A phenylalanine at the end of a helix stood out in this site, among small residues and greasy side chains. It belonged to our target, TusC, a subunit of a bacterial sulfurtransferase complex, and our binder was an antibody Fv. All the structures and binding effects here were computed, not measured in a laboratory.

The target: MSKKVIVLIRTSPYGMATAGEGFRAIIGLAGMGVETHAVLADDGVLVALKDQSPEALGMHKLSEAYSQLSDFGARLYLHSPSLDARGISVQNCITAETLDDQALASLIASVDHVISFT

The starting antibody: VH: EVQLVESGGGLVQPGGSLRLSCVASGLTSDVLLESWVRQAPGKGLEWVSAILVPFGFSYYSDSVKGRFTISRDSSMNTLYLQMDSLRVEDTAVYFCARTGVRRKGGKTPHVDNFAYWGQGTLVTVSS VL: QSVVTQPPSVSAAPGQKVTISCSGGSFINEFSSVSWYQQLPGTAPKLLIYDDDKRPSGIPDRFSGSKSGTSATLDITGLQTGDEADYYCGTLDPFTFSYVFGGGTKLTVL

The two are predicted to dock like this:
Amino acid sequence: MSKKVIVLIRTSPYGMATAGEGFRAIIGLAGMGVETHAVLADDGVLVALKDQSPEALGMHKLSEAYSQLSDFGARLYLHSPSLDARGISVQNCITAETLDDQALASLIASVDHVISFT
Amino acid sequence: EVQLVESGGGLVQPGGSLRLSCVASGLTSDVLLESWVRQAPGKGLEWVSAILVPFGFSYYSDSVKGRFTISRDSSMNTLYLQMDSLRVEDTAVYFCARTGVRRKGGKTPHVDNFAYWGQGTLVTVSS
Amino acid sequence: QSVVTQPPSVSAAPGQKVTISCSGGSFINEFSSVSWYQQLPGTAPKLLIYDDDKRPSGIPDRFSGSKSGTSATLDITGLQTGDEADYYCGTLDPFTFSYVFGGGTKLTVL
Repeated sequence: MSKKVIVLIRTSPYGMATAGEGFRAIIGLAGMGVETHAVLADDGVLVALKDQSPEALGMHKLSEAYSQLSDFGARLYLHSPSLDARGISVQNCITAETLDDQALASLIASVDHVISFT
Repeated sequence: EVQLVESGGGLVQPGGSLRLSCVASGLTSDVLLESWVRQAPGKGLEWVSAILVPFGFSYYSDSVKGRFTISRDSSMNTLYLQMDSLRVEDTAVYFCARTGVRRKGGKTPHVDNFAYWGQGTLVTVSS
Repeated sequence: QSVVTQPPSVSAAPGQKVTISCSGGSFINEFSSVSWYQQLPGTAPKLLIYDDDKRPSGIPDRFSGSKSGTSATLDITGLQTGDEADYYCGTLDPFTFSYVFGGGTKLTVL
């Protein structure tokens, strides 16, 4: 039986290791054959920024890792209301699908589990 | 054909250091996870450390965290384990192992099965 | 150190069937993908089963795996003296990204 999960990343990578722990879970679940949907929402959308400042050196490495999830069988999504609320243009983000609130609700309804990193 | 060969094992005193190497030949197109697994004499398998190859992220068991460092040289296709502050309980045969990545043909990548193993190198920590 | 439990030993006569269990509590569940490894005396481990029930090329079909609930099993039918080995289950914990082996099972063929 194939399991479907959302891994929901809701907190900023700055000062917290949660986005790194989320990435680890996404790769582990996808690598075990779980259909894995990685959603960046709220402050988690900050991981998607293409920022290369020295203060964000660890974020740059993590952002590059997230950008490669499709190569490993996982899908990456950006919650567009979260981007809008933070003044972030999708053009400044790594390549990913976007979800409005309705699409996110539909995705949540379609999976077996939601695992949050807050 | 993938072949893994470990080297660098030997006798070392407690508190000492040793560096293990694992050279891979017969490359596949992608490798996702490379790992060290050890086996103390007469005991079972114990995972030690892994590196997530494309990203360079390293992971460690609690028993070695802070003392061991895993690294990789892509140009030489070599995995390393730097072992510092060695203890008697680190005595074991150390195997390198790697997952099989099945991207071609549309298969999900694998991080949870070690398809390739070396023959191991013995590390003895003794006074 | 292993939170994944296997019986320490099993035995049977040639031609018979053995079943080796692997009980993981929180590590074996609906998300898990369980692998099995055979280690012949004096050799490196060898992947025997992956994704709960899949055989790599070259592994005979008398080796089979399954998973139900928090437990996985390896079945070996048509037992041969060359099957005498240690057998380990293994699984990844995706939350710590730690690989966990079971304690191992020594199979004796009498």

H: and L: mark the heavy and light chains, each numbered sequentially; unprefixed residues are the target's. Each variant was built on the baseline, the best design up to that point.

## Variant 1

The H:Val101→Phe, L:Phe97→Leu variant's predicted binding outperformed the starting design's, making it the baseline. Position H:101 had no steady target contact before or after. The smaller L:Leu97 stayed against Arg24 but gave up Ile27 and Gly28, so the contacts left the gain unexplained.

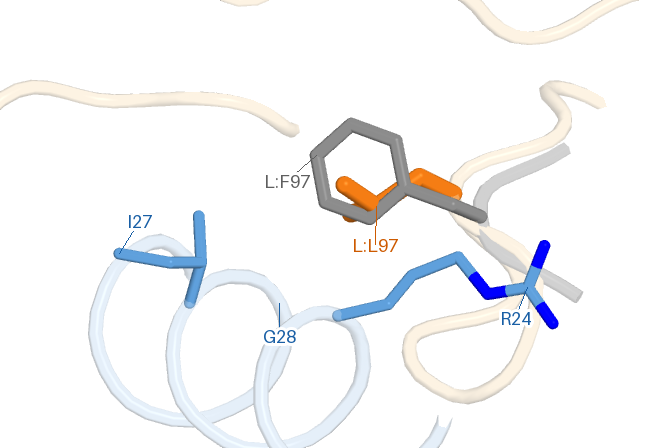
L:Phe97→Leu beside Arg24, Ile27 and Gly28, with the old side chain gray, the new one orange and the target blue. These views use one predicted model apiece and draw its polar contacts as dashes; some don't hold up in repeat predictions, and the text doesn't count them.

## Variant 2

After H:Tyr59→Asp and L:Glu30→Thr, the binder was predicted to hold on far more loosely, and no reliable pose emerged. H:Tyr59 had rested against Arg24, while L:Glu30 had touched Lys3 and hydrogen-bonded to His113. Both replacements were shorter and may have lacked the reach.

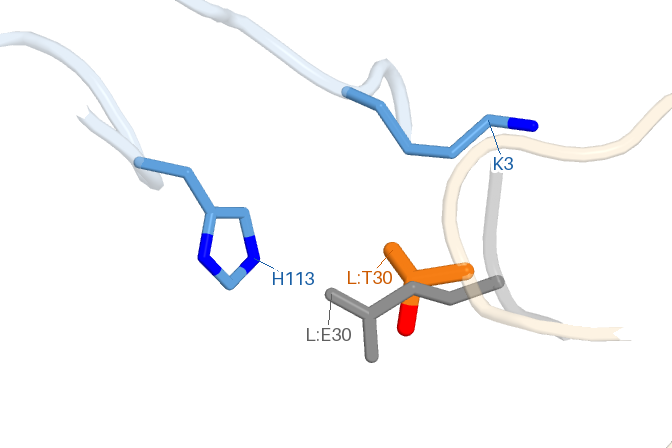
L:Glu30→Thr near Lys3 and His113.

## Variant 3

L:Pro94→Val with L:Thr96→Trp gave a loss in predicted affinity. Valine kept proline's contacts with Gly28, Leu29 and Met32, and tryptophan leaned on Arg24, which threonine had only grazed. Perhaps the loop missed proline's rigidity or disliked the bulk.

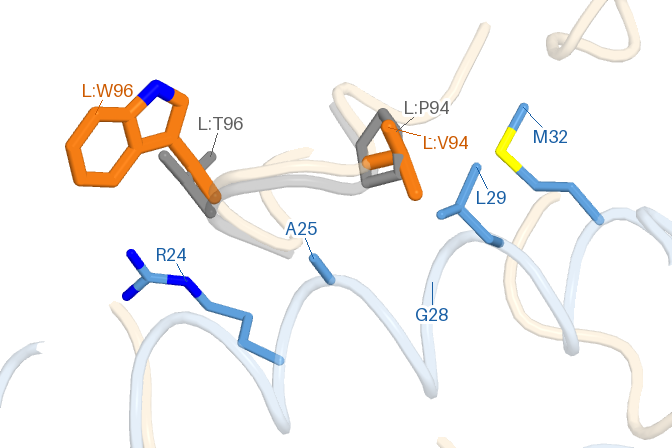
L:Pro94→Val and L:Thr96→Trp near Arg24, Gly28, Leu29 and Met32.

## Variant 4

The H:Leu32→Ile, H:Leu52→Asn, H:Phe55→Tyr mutant was expected to bind far less avidly, and could not be placed with confidence. The leucines had met Phe72 and Ile27, respectively, and H:Phe55 had sat among Phe23, Ala65, Gln68 and Phe72. Polar groups probably suited this largely greasy patch poorly.

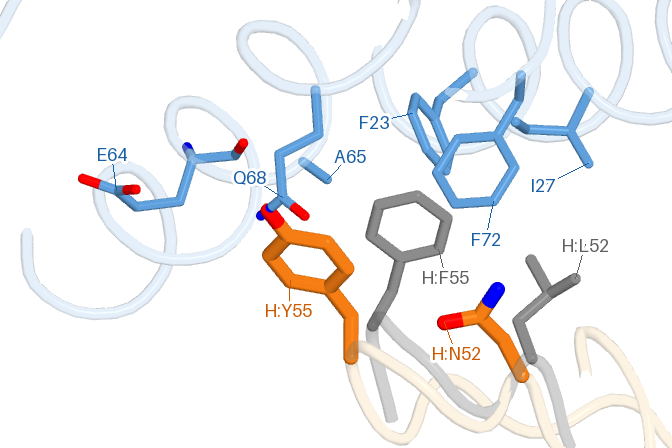
H:Phe55→Tyr and H:Leu52→Asn, overlaid on the baseline's pose, near Phe23, Ile27 and Phe72.

## Variant 5

For this binder, H:Phe55→Ser with L:Glu30→Ile hindered predicted binding. Serine kept Ala65 and formed hydrogen bonds to Gln68, but no longer reached Phe23 or Phe72. Isoleucine stayed by Lys3 without the bond to His113. The new hydrogen bonds apparently did not repay those losses.

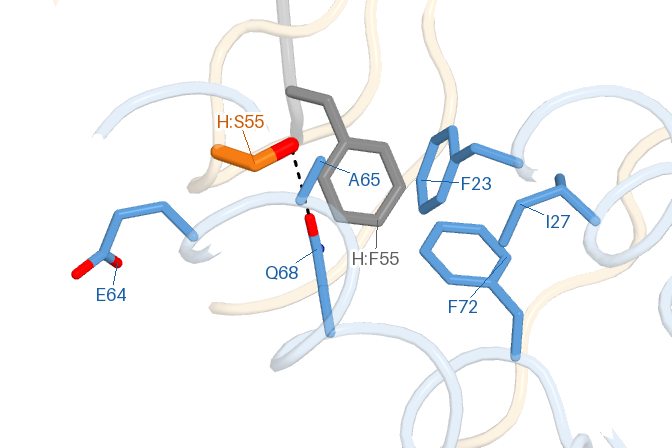
H:Phe55→Ser near Phe23, Ala65, Gln68 and Phe72.

## Variant 6

When L:Leu92→Tyr and L:Phe95→Tyr were introduced, predicted binding weakened sharply and the pose became uncertain. L:Leu92 had lain against Gly28 and Met32, and L:Phe95 against Ala25 and Ile115, its backbone bonding to Arg24. These nonpolar surfaces may have offered neither room nor partners for hydroxyls.

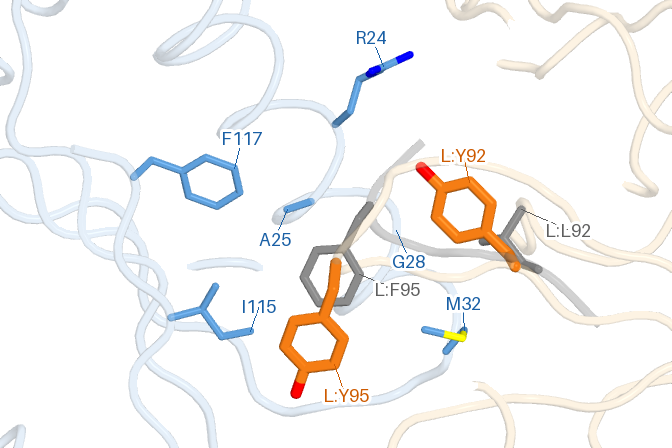
L:Phe95→Tyr and L:Leu92→Tyr near Ala25, Gly28, Met32 and Ile115.

## Variant 7

The H:Pro54→Ile, L:Leu97→Val variant fell far short of the baseline in predicted binding, with no trustworthy pose. Proline had touched Phe72, and leucine Arg24. Both newcomers branch close to the backbone, which could have reshaped their loops.

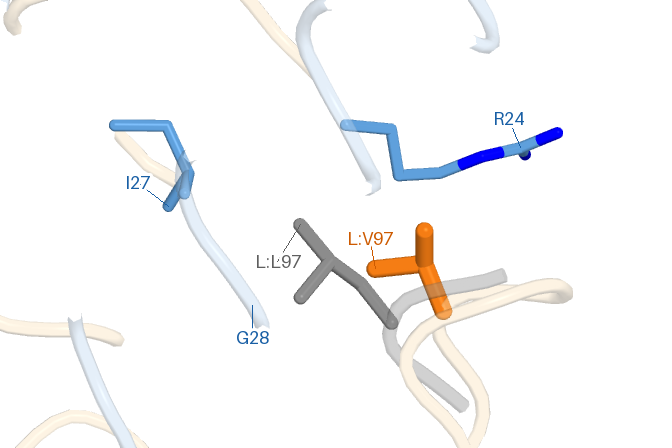
L:Leu97→Val, overlaid on the baseline's pose, near Arg24, Ile27 and Gly28.

## Variant 8

After H:Phe55→Trp and L:Phe31→Asn, the modelled hold was far looser. Tryptophan retained Phe23, Ala65 and Phe72 and hydrogen-bonded to Lys61 and Gln68. Asparagine, however, kept only Lys3, abandoning Val5, Val34 and His113. Uncovering those valines was a plausible cost, though the larger ring may also have contributed.

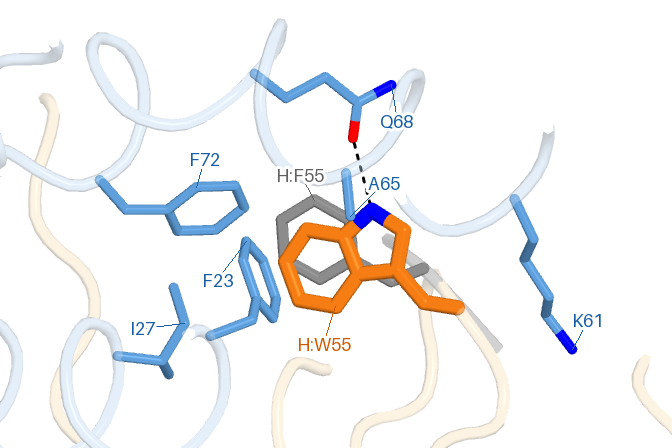
H:Phe55→Trp near Phe23, Lys61, Ala65, Gln68 and Phe72.

## Variant 9

H:Thr108→Val, L:Phe95→Trp and L:Thr96→Trp brought a large loss in predicted affinity. H:Val108 added Gly73 to its Phe72 contact, and L:Trp96 pressed on Arg24. L:Trp95 preserved the backbone bond to Arg24 but left Ala25 and Ile115, suggesting that the bigger ring did not fit there.

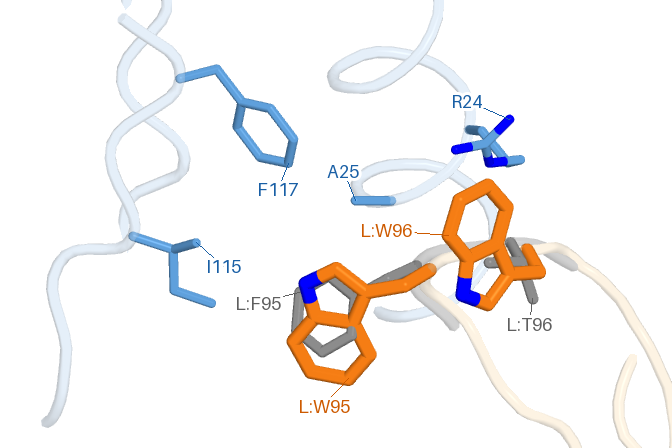
L:Phe95→Trp and L:Thr96→Trp near Arg24, Ala25 and Ile115.

## Variant 10

The H:Gly56→Asp, L:Phe31→Ile, L:Ser33→Tyr mutant was expected to bind less avidly. Aspartate lost glycine's faint touch on Lys61, while tyrosine firmed up a marginal contact with Met32. L:Ile31 held only His113, dropping Lys3, Val5 and Val34, so being greasy was seemingly not enough at that position.

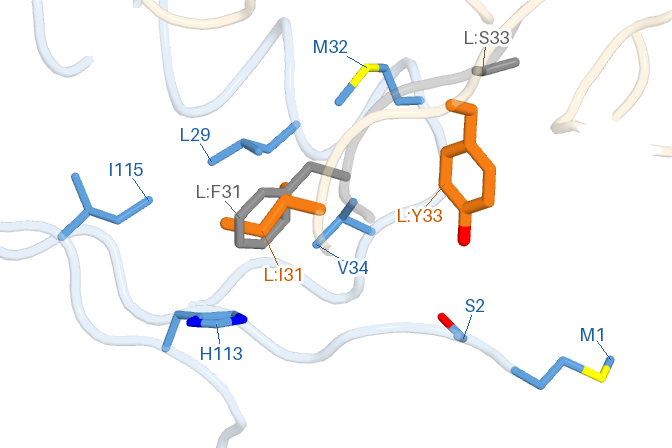
L:Phe31→Ile and L:Ser33→Tyr near Met32, Val34 and His113.

## Variant 11

Together, H:Thr108→Leu and L:Phe31→Leu helped predicted binding, and this became the baseline. Unlike asparagine or isoleucine, L:Leu31 preserved the ring's contacts with Lys3, Val5, Val34 and His113, presumably through better shape. H:Leu108 let go of Phe72, while nearby H:Val111 gained a backbone hydrogen bond to Gly31. Neither swap could be credited alone.

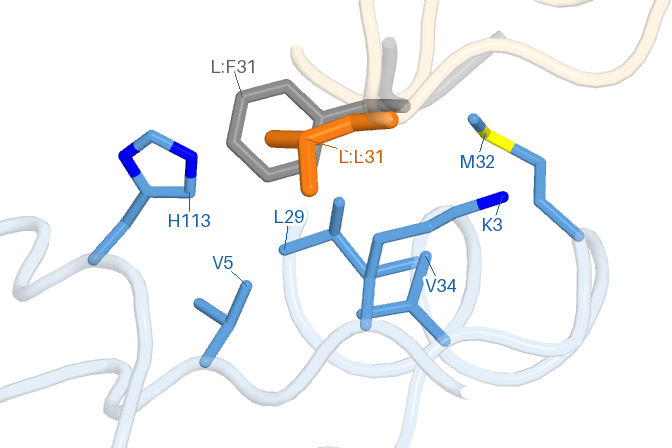
L:Phe31→Leu near Lys3, Val5, Val34 and His113.

## Variant 12

When H:Pro109→Arg and H:Phe114→Tyr went in, predicted binding weakened. Proline had brushed Ala30, Gly31 and Gly33; arginine merely grazed Gly33, finding no steady hydrogen-bond partner. Position H:114 stayed off the target, so any effect there was probably indirect.

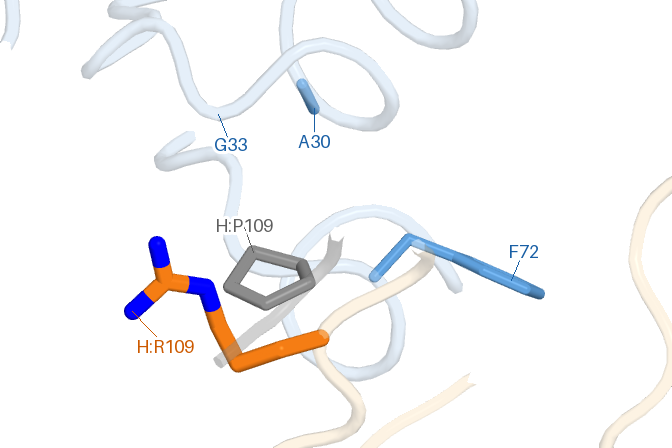
H:Pro109→Arg near Ala30, Gly33 and Phe72.

## Variant 13

The H:His110→Leu, H:Asp112→Thr, L:Leu92→Phe variant badly underperformed the baseline in predicted binding. H:Leu110 only skimmed Gly31, where histidine had brushed Gly31 through Gly33. H:Thr112 kept Gly31 but lost Met32. L:Phe92 retained Gly28 and Met32, although, like the earlier tyrosine, it may have crowded them.

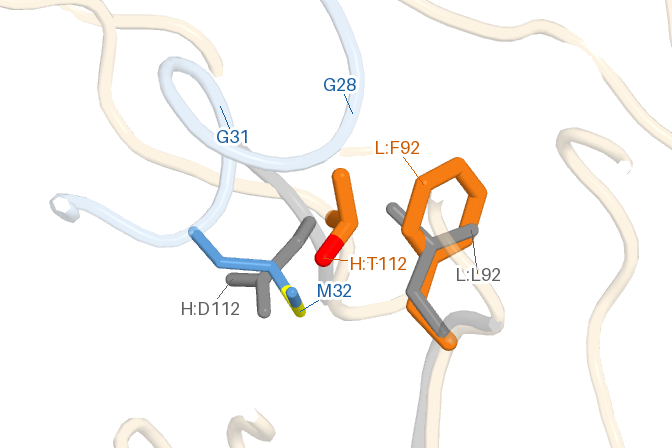
H:Asp112→Thr and L:Leu92→Phe near Gly28, Gly31 and Met32.

## Variant 14

After H:Leu52→Phe, H:Tyr59→Met and L:Leu97→Ser, the predicted grip was far looser, and the model settled on no convincing pose. H:Leu52 had contacted Ile27, and the other two had packed against Arg24. Arginine offers a greasy stem and a flat head, and losing its ring and leucine partners together may have hurt.

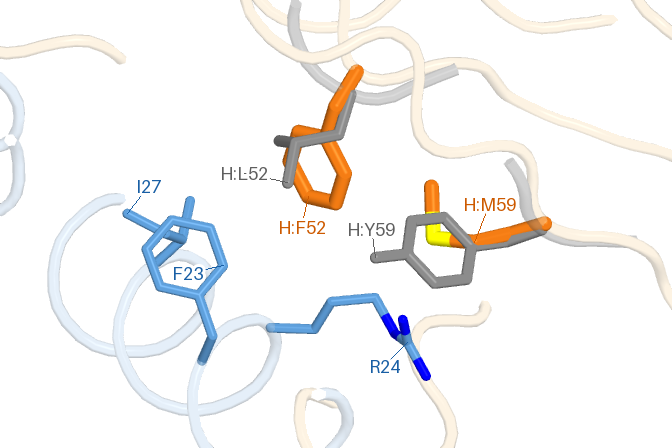
H:Leu52→Phe and H:Tyr59→Met near Phe23, Arg24 and Ile27.

## Variant 15

H:Arg102→Tyr, H:Pro109→Arg and H:His110→Leu gave a gain in predicted affinity, and the swaps were kept. The pose shifted. H:Tyr102 surrendered arginine's contacts with Asp71 and Phe72, including a hydrogen bond. H:Arg109 now hydrogen-bonded to the backbones of Ala30 and Phe72, while H:Leu110 settled against Gly31 and Met32 and bonded backbone to backbone with Gly31. H:Phe101 also reached Ile27.

H:Arg109 and H:Leu110 had each appeared in a losing variant. Perhaps they needed each other, or the departure of H:Arg102, or perhaps their earlier companions had masked a benefit.

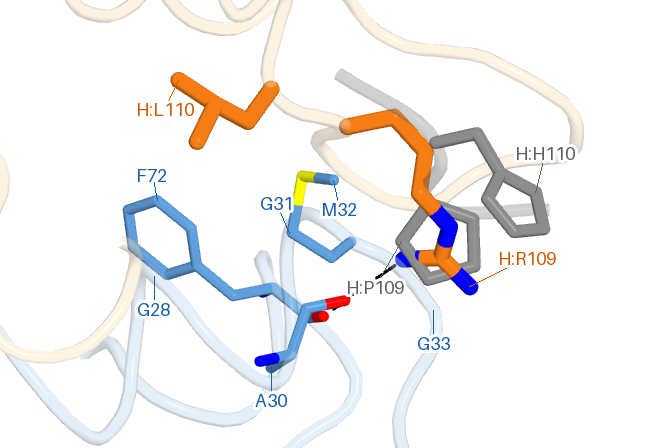
H:Pro109→Arg and H:His110→Leu near Ala30, Gly31, Met32 and Phe72.

## What TusC wanted

Variant 15 was the best overall, with a confidently modelled interface and far better predicted binding than the start. It carried H:Phe101, H:Tyr102, H:Leu108, H:Arg109, H:Leu110, L:Leu31 and L:Leu97.

Its sequence: VH: EVQLVESGGGLVQPGGSLRLSCVASGLTSDVLLESWVRQAPGKGLEWVSAILVPFGFSYYSDSVKGRFTISRDSSMNTLYLQMDSLRVEDTAVYFCARTGFYRKGGKLRLVDNFAYWGQGTLVTVSS VL: QSVVTQPPSVSAAPGQKVTISCSGGSFINELSSVSWYQQLPGTAPKLLIYDDDKRPSGIPDRFSGSKSGTSATLDITGLQTGDEADYYCGTLDPFTLSYVFGGGTKLTVL

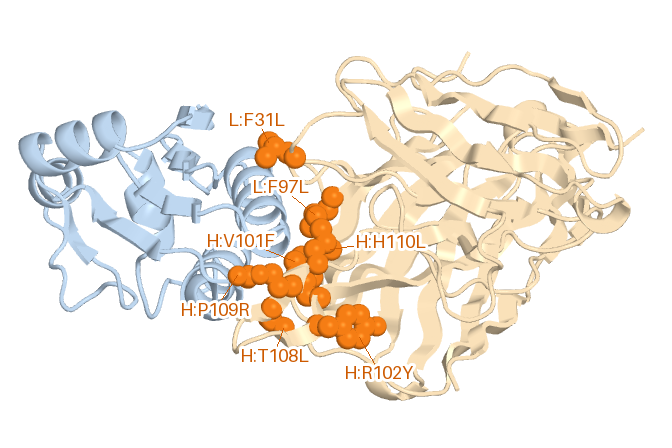
The whole final complex, with the target pale blue, the binder pale orange and side chains changed from the start as orange spheres.

Because swaps always came in groups, the lessons for single positions remained inferences. The predictions favored well-fitted hydrophobic side chains: phenylalanine at H:55 between Phe23 and Phe72, leucine at H:52 on Ile27, and phenylalanine at L:95 against Ile115. They favored H:Tyr59 and L:Leu97 alongside Arg24, and L:Glu30, which finished in a salt bridge with Lys3. Leucine was the preferred choice at L:31, though its contacts did not persist in the final pose.

They also favored a third heavy-chain loop that hydrogen-bonded to exposed target backbone, with H:Lys107 reaching Ser70, H:Leu108 meeting Asp71, H:Arg109 bridging Ala30 and Phe72, and H:Leu110 meeting Gly31.

They argued against polar replacements on the greasy patches, rings at L:92, tryptophan at H:55, L:95 or L:96, and shorter side chains beside Arg24 at H:59 or below leucine's size at L:97.